The target is the probable ribonuclease HepT.

Target sequence: MKRSHKDYLEDIAEAIELIEEFTREICFEDFLCDKKTQFAVIRALEIIGEASKNIPNDFKRLHPEIPWREMARMRDKLIHAYFGVDVRVLWKTVKEDIPSLKGKFEKLRK

Starting minibinder: SDEEEEEREFVSKVIRHFEEFLAQVEDTPEGREARSQIEGYLEQAREARDNGEDADGYLWAAADVAIGYAFEAALAAQQ

This is the structural model for those sequences.
Amino acid sequence: MKRSHKDYLEDIAEAIELIEEFTREICFEDFLCDKKTQFAVIRALEIIGEASKNIPNDFKRLHPEIPWREMARMRDKLIHAYFGVDVRVLWKTVKEDIPSLKGKFEKLRK
Amino acid sequence: SDEEEEEREFVSKVIRHFEEFLAQVEDTPEGREARSQIEGYLEQAREARDNGEDADGYLWAAADVAIGYAFEAALAAQQ
Repeated sequence: MKRSHKDYLEDIAEAIELIEEFTREICFEDFLCDKKTQFAVIRALEIIGEASKNIPNDFKRLHPEIPWREMARMRDKLIHAYFGVDVRVLWKTVKEDIPSLKGKFEKLRK
Repeated sequence: SDEEEEEREFVSKVIRHFEEFLAQVEDTPEGREARSQIEGYLEQAREARDNGEDADGYLWAAADVAIGYAFEAALAAQQ
């Protein structure tokens, strides 16, 4: 069974929401010590990256405000560097990039 | 050499990182399976480190298990 681009857009939106839920009401110091939450966030970023690679280029061209290239690289950037990953980089992604992406995807979904 | 010692120390640091994660793994059937798989890969990584061999493949395998388990555990907690 083949998945449509709408299914991948929903995967992205759900992963965004999960990242926010996983990190709700915790500070950086809590996040730094919580390896389980760090790994869960990394998995959710992997989902965003993989789903974004499956969005047709024609659709991406209609929505240039969305950073499709950066999204597709999320998995590779974070997973390849995970062993020495700067937890501050991961935290910045969660606190800055994800809310920005959420706002753009909410507009997309109307 | 200094490069060989730095590589061994890096691998040891990553192994300790996984050991900290394992301390947070729950004693459930899923957690016991994840622990068993991760511990197996970490043992192979230690052997590779001690023999001067490349440990990266084992560390990546451990990471795949850890991120999969952590994500599912976090989802279950949200339900």

All structures and binding outcomes here are computer predictions, not measurements.

Swap in Q24I and Q78A, and the binder is predicted to end up far weaker than the starting design. Binder Q24, on helix 1, hydrogen bonds to the backbone of target C33, K35 and K36, while Q78, on helix 3, rests against target E21 and F22. The variant cannot be placed reliably on the target. Isoleucine has no side-chain amide to make those bonds and alanine has little reach, so either substitution could be responsible. The starting design remains the current lead.

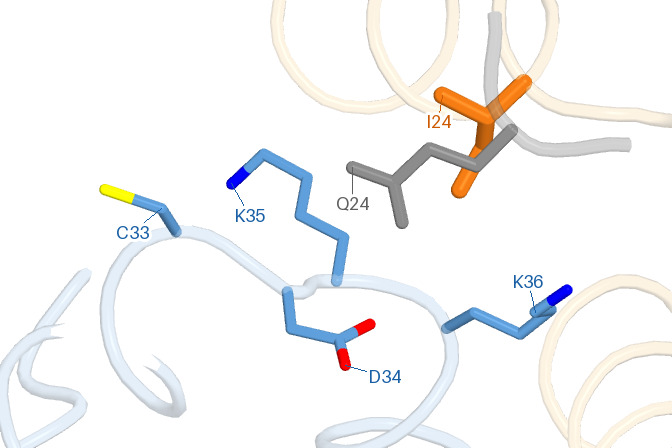
Q24I beside target C33, D34, K35 and K36, with the old side chain in gray, the new one in orange and target residues in blue. In every panel, a dashed line is a polar contact in that particular model; only those that persist from model to model count as bonds in the text.

The next step examines F18Y with F71L, and the result is a large loss in predicted binding. Binder F18 touches target F39 and F83, and binder F71 sits among target L18, F22, A40, R43, A44 and I47. Again, no trustworthy complex emerges. A hydroxyl may be unwelcome among the aromatic rings, or leucine may underfill the space around position 71, but this pair cannot separate the two ideas. Neither is kept.

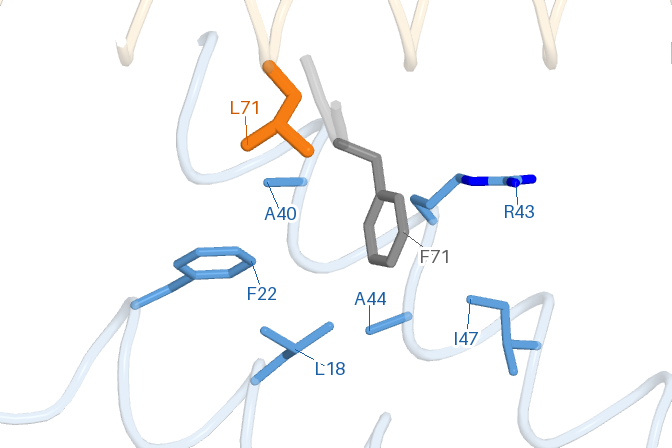
F71L among target L18, F22, A40, R43, A44 and I47.

Once G68A is introduced, the modelled interaction strengthens. Neither glycine nor alanine at this binder position makes a consistent target contact, so contacts do not explain the gain. Alanine favors helical structure much more than glycine does, and it may steady helix 3 right beside the interface residues I67 and F71. This variant becomes the current lead.

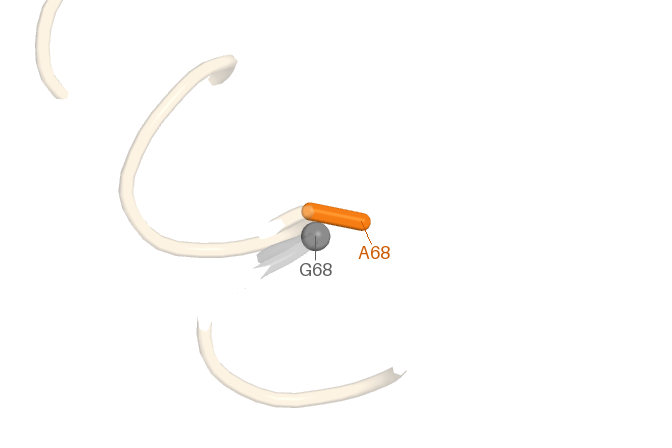
G68A on the binder, with no target residue near enough to be drawn.

If the binder is given H17I, it is predicted to bind about as well as the current lead. On helix 1, the histidine's hydrogen bond to target K35 gives way to nonpolar contact with target K35, F39 and Y82. Binder Q24 also shifts, gaining a hydrogen bond to target D34 while losing its bond to C33 and its packing against K35. The gains and losses may simply cancel, and H17 stays.

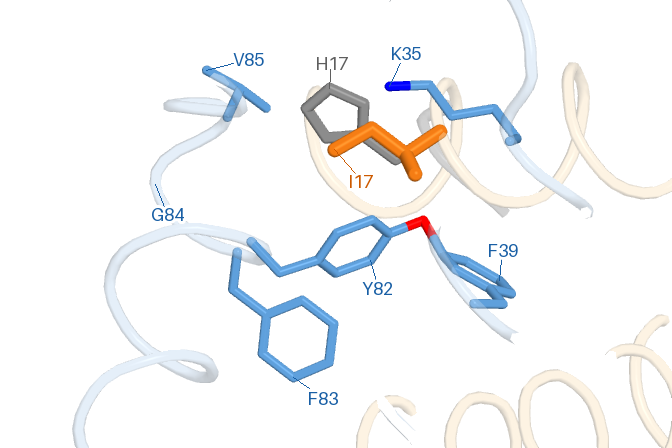
H17I with target K35, F39 and the stretch from Y82 to V85.

The I67T mutant is expected to bind far more avidly than the current lead. Both side chains reach from helix 3 to target F39, I42 and R43, so the list of partners does not account for the difference. The site is partly polar, with target E46 and Y82 nearby, and a smaller branched residue bearing a hydroxyl may suit it better while preserving the packing. I67T is carried forward alongside G68A.

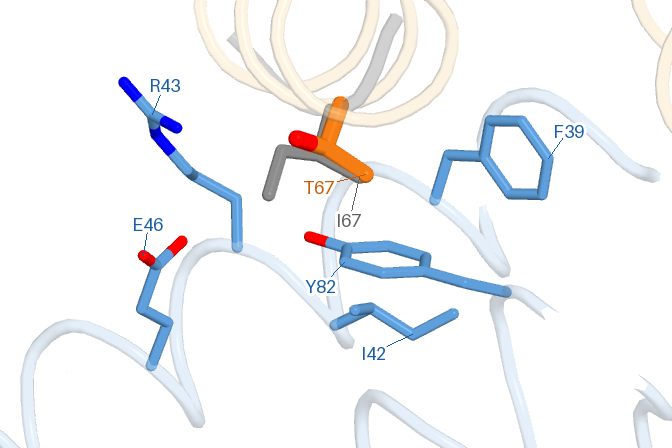
I67T next to target F39, I42, R43, E46 and Y82.

Swap in E26F and the prediction is a weaker binder. E26, in a binder loop, forms a salt bridge with target K36. Phenylalanine can lie against that lysine but cannot complement its charge, which probably explains the loss. Binder Q78 also loses touch with target F22. The glutamate is retained.

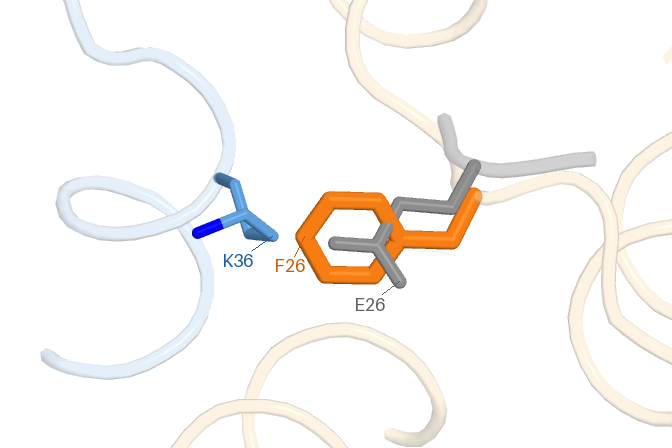
E26F beside target K36.

For Q24D, the computed result is a loss in binding relative to the current lead. Binder Q24 nestles against target D34, K35 and K36 and hydrogen bonds to the backbone of that segment. Aspartate gives up those contacts and puts a negative charge near target D34. Shorter reach and charge repulsion are both plausible causes, and the substitution is dropped.

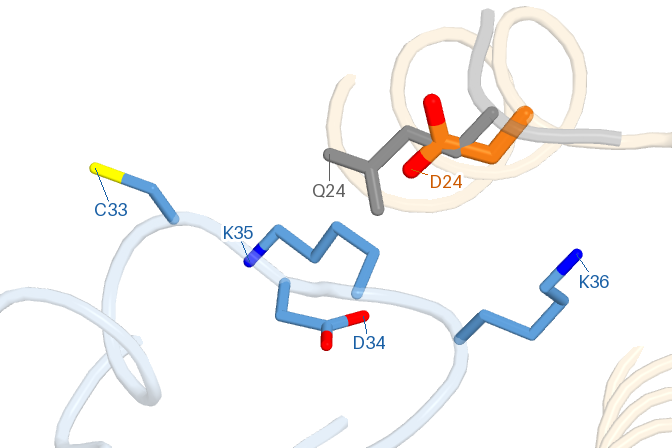
Q24D near target C33, D34, K35 and K36.

Once A68R and A74W are introduced together, the predicted interaction weakens. Locally, both helix 3 positions gain contact. Arginine lies against target R43, which alanine only grazes, and tryptophan extends beyond target F22 to E21 and A40 while hydrogen bonding to T37. Elsewhere, however, binder L75 and Q78 come away from target F22, and binder Q24 stops packing against target K36. Adjacent positive charges or the bulky ring may cost more than the new contacts return. Neither substitution is adopted.

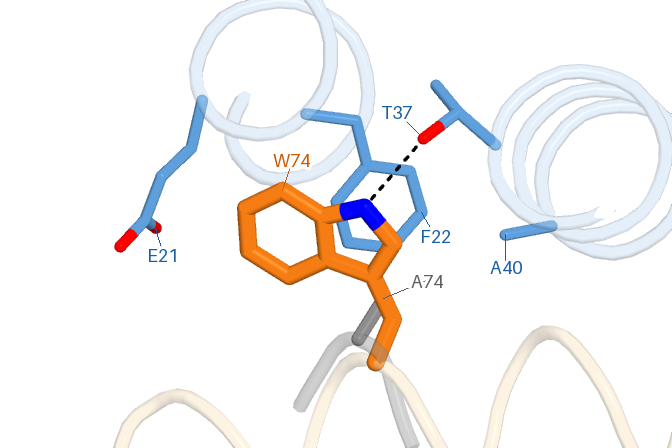
A74W with target E21, F22, T37 and A40.

Give the binder T67N and it is expected to bind far worse. Asparagine makes new hydrogen bonds to target E46 and Y82 and still meets R43, but it abandons threonine's contact with target F39 and I42. This suggests that polarity alone is not what makes threonine useful, and that the hydrophobic contact matters more than the added bonds. T67 stays.

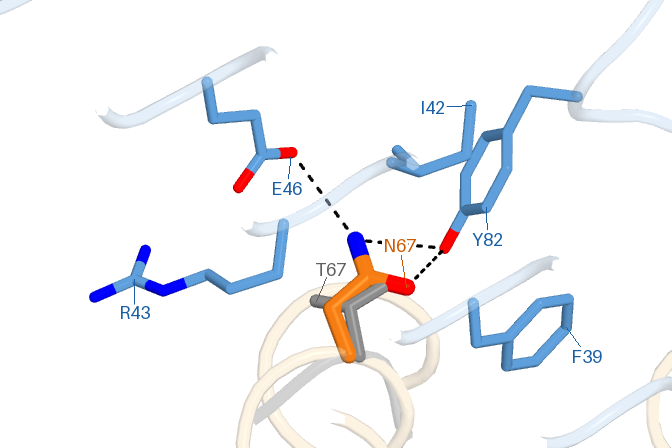
T67N among target F39, I42, R43, E46 and Y82.

The mutant combining H17Q and W60D is predicted to bind more avidly than the current lead. Glutamine preserves the hydrogen bond to target K35 and adds packing against it. On helix 3, tryptophan's contact with target I79 disappears, and aspartate only brushes target F83. Nearby, binder Q24 gains hydrogen bonds to target D34 and K36 while giving up its bond to C33 and its packing on K35, and binder E20 loses its salt bridge to target K35. With so much rearranging, neither substitution can take the credit alone. Both enter the current lead.

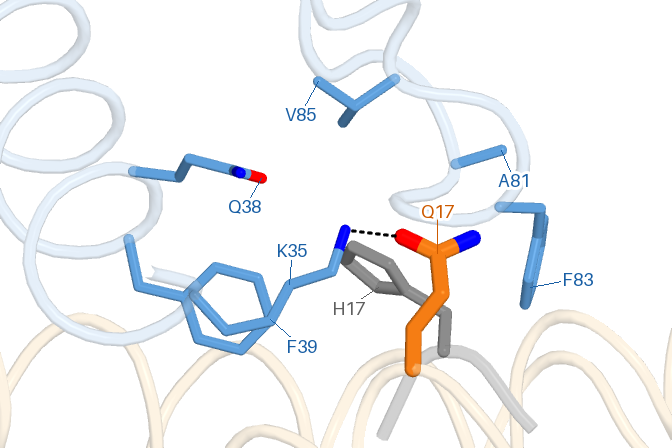
H17Q with target K35, Q38, F39, A81, F83 and V85.

Swap Q24D into this new background and the binder again ends up weaker in the prediction. The glutamine now hydrogen bonds to target D34 and to the backbone of K35 and K36. With aspartate, only the bond from the binder's own backbone to target K36 survives. A carboxylate cannot donate hydrogen bonds as an amide does, which may be part of the problem. Q24 is kept.

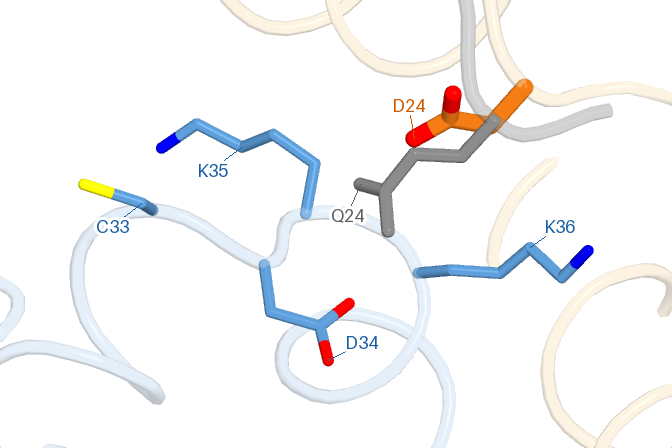
Q24D alongside target C33, D34, K35 and K36.

When Q24N is examined, the result is a loss in computed binding. Asparagine retains the amide and carries no charge, yet it only skims target K35 and K36, and the hydrogen bonds are gone. Since a neutral replacement also falls short, repulsion is unlikely to be the whole story for aspartate. Both are a methylene shorter than glutamine, so reach looks like the common factor. The current lead is unchanged.

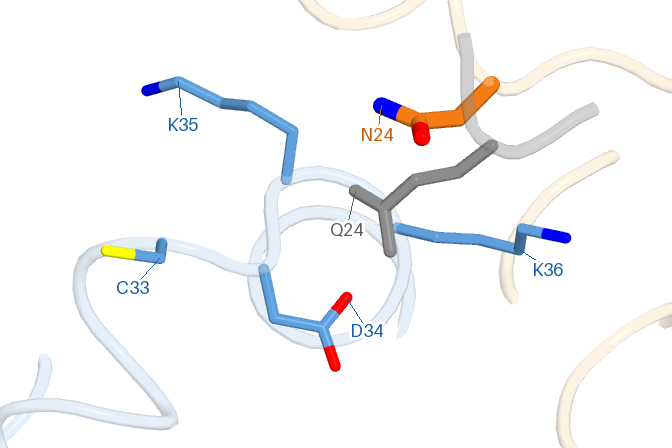
Q24N beside the target segment from C33 to K36.

Once Q17S and A66K are introduced, the modelled interaction weakens sharply. In the current lead, binder Q17 hydrogen bonds to target K35, and binder A66 sits against target F39. The variant has no dependable bound arrangement, so its contacts are unknown. Serine may be too short to reach the target lysine, and a long, charged residue may fit poorly against the aromatic ring. Both are discarded.

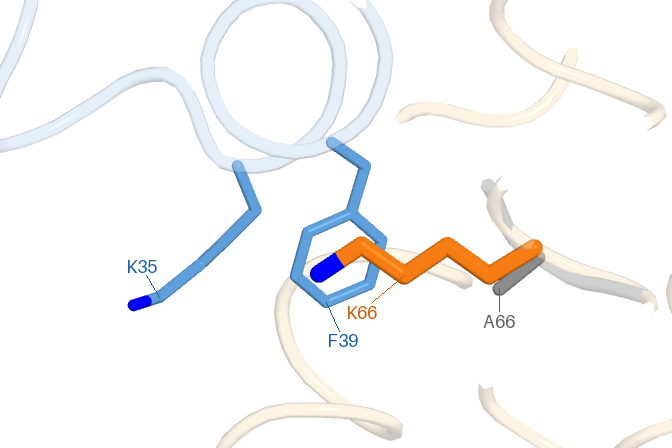
A66K near target K35 and F39, with the variant superimposed on the earlier design's pose.

If the binder is given A73S, it is expected to bind much as before. Alanine at this helix 3 position hardly reaches target K36, whereas serine hydrogen bonds to it. A bond to a flexible lysine has to compete with water, which could explain why it brings no clear benefit. A73 remains.

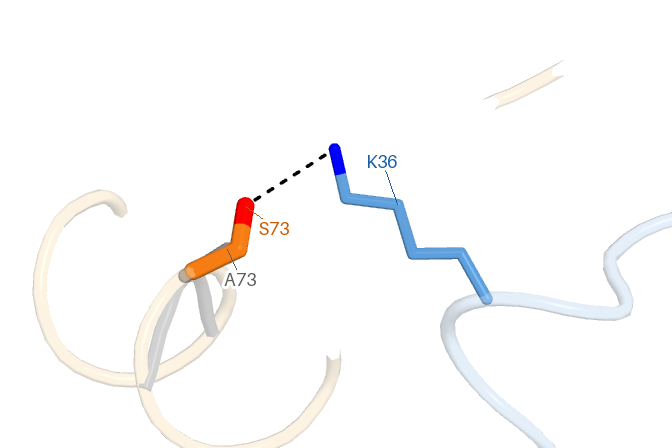
A73S next to target K36.

The A74V mutant is predicted to bind about as the current lead does. Valine keeps alanine's contact with target F22 and adds target K36 and A40, while binder L75 also comes to touch target F22. There seems to be room for a larger side chain here but little reward for filling it, and valine is not carried forward.

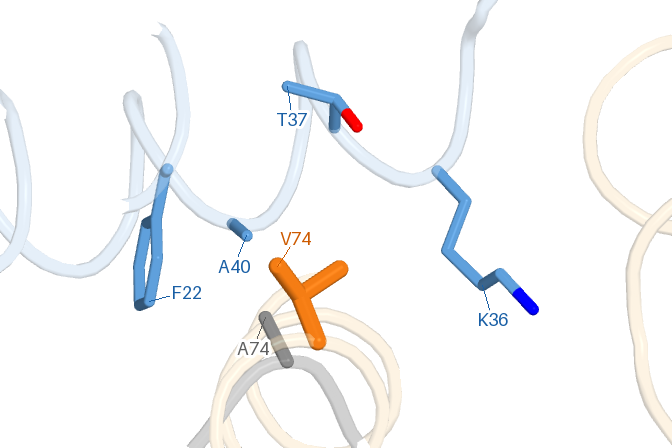
A74V with target F22, K36, T37 and A40.

Swap in A70W and the modelled binder is far weaker. Binder A70 fits against target K36, F39 and A40, whereas tryptophan contacts only K36 and F39. Over on helix 1, binder Q17 loses target K35 and binder F18 loses target F39. A new salt bridge from binder D64 to target R75 and contact from binder F71 to target A40 do not compensate. The large ring probably wedges apart a closely fitted region, and alanine stays.

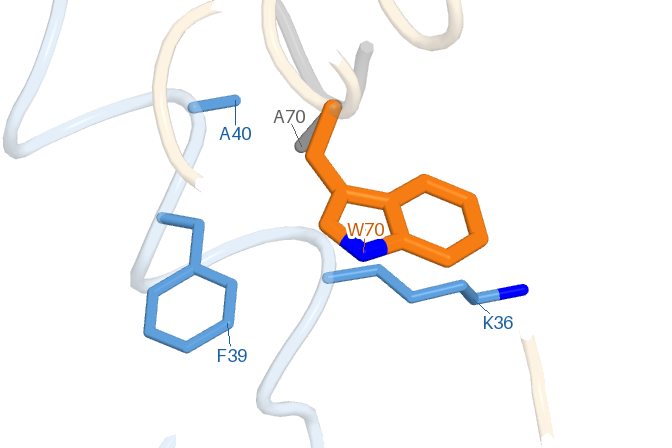
A70W against target K36, F39 and A40.

For A74L, predicted binding comes out roughly level with the current lead. Leucine extends the contact from target F22 to K36, T37 and A40, while binder Q17 loses its hydrogen bond to target K35. As with valine, touching more of this surface gives no evident advantage, so A74 is retained.

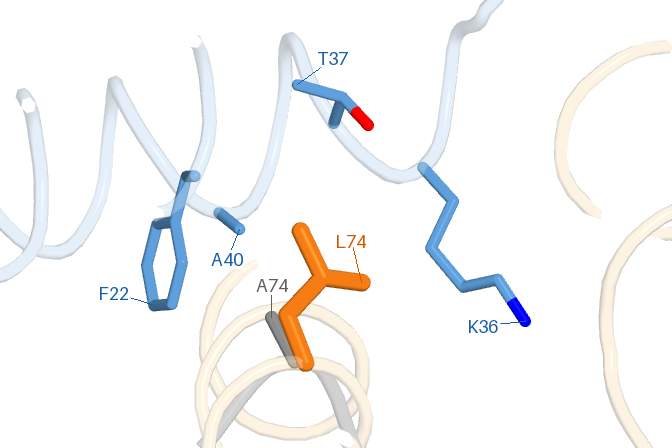
A74L among target F22, K36, T37 and A40.

Once E20A and F21L are introduced, the computed interaction persists essentially unaltered. On helix 1, alanine still meets target K35, and leucine covers target K35, K36 and F39 as phenylalanine does, although binder Q17 no longer packs against K35. Binder E20 already lacks its salt bridge in the current lead, which may be why removing its charge is tolerated. The pair is not adopted.

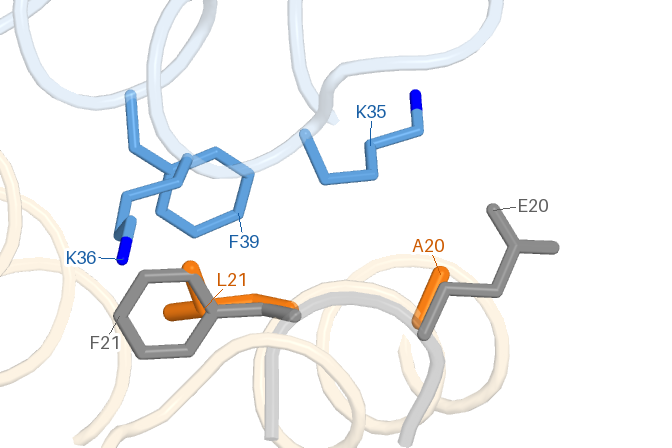
F21L and E20A beside target K35, K36 and F39.

Give the binder F10W and T67M, and it is predicted to bind worse. Binder F10 rests on target loop residues F83 and G84, while tryptophan finds no lasting contact. Methionine keeps threonine's partners, target F39, I42 and R43. However, the salt bridge from binder D64 to target R43 is lost, as is the hydrogen bond from binder Q17 to target K35. Either larger side chain could be disturbing the fit, and neither is kept.

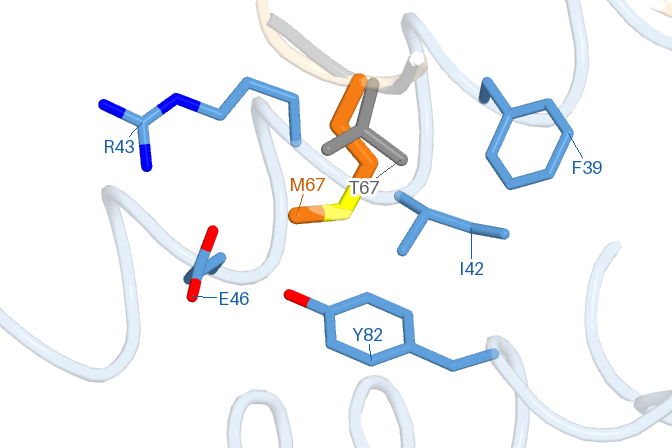
T67M with target F39, I42, R43, E46 and Y82.

The best design overall carries H17Q, W60D, I67T and G68A. It is predicted to bind far better than the starting design, and its interface is modelled with confidence.

Final sequence: SDEEEEEREFVSKVIRQFEEFLAQVEDTPEGREARSQIEGYLEQAREARDNGEDADGYLDAAADVATAYAFEAALAAQQ

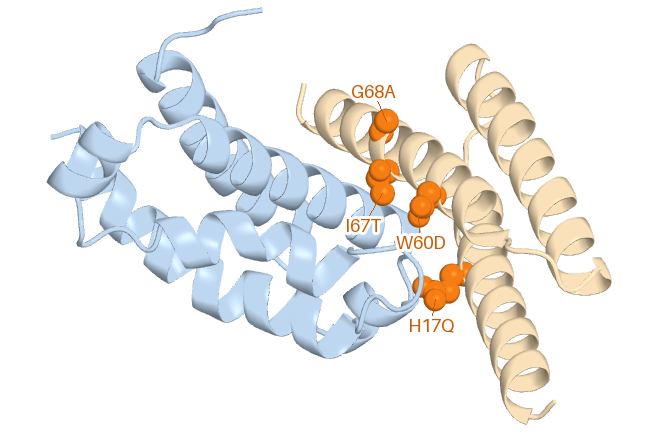
The whole final complex, with the target in pale blue, the binder in pale orange and the side chains that differ from the start as orange spheres.

For HepT, the predictions favor a closely fitted, mostly hydrophobic face on binder helices 1 and 3. Binder F18, F21, A66, T67 and A70 surround target F39. Binder F10, V14 and L59 cover target F83, while binder F71, A74, L75 and Q78 cover the patch around target L18 and F22. Position 67 does best with threonine, which is compact and still touches target F39 and I42. Alanine is preferred to tryptophan at 70 and to glycine at 68. Keeping F10, F18, A66 and F71 is prudent, although the evidence for each comes only from paired substitutions.

Around target D34 to K36, the predictions favor polar side chains with enough reach: glutamine at binder position 24 for its hydrogen bonds, and glutamate at 26 for its salt bridge. Glutamine at 17 is favored in combination with aspartate at 60. Binder positions 20, 21, 73 and 74 tolerate the modest changes tried without clear gain. Avoid shortening Q24, adding bulk at 70, removing the charge at 26, or trading the hydrophobic contact at 67 for extra hydrogen bonds.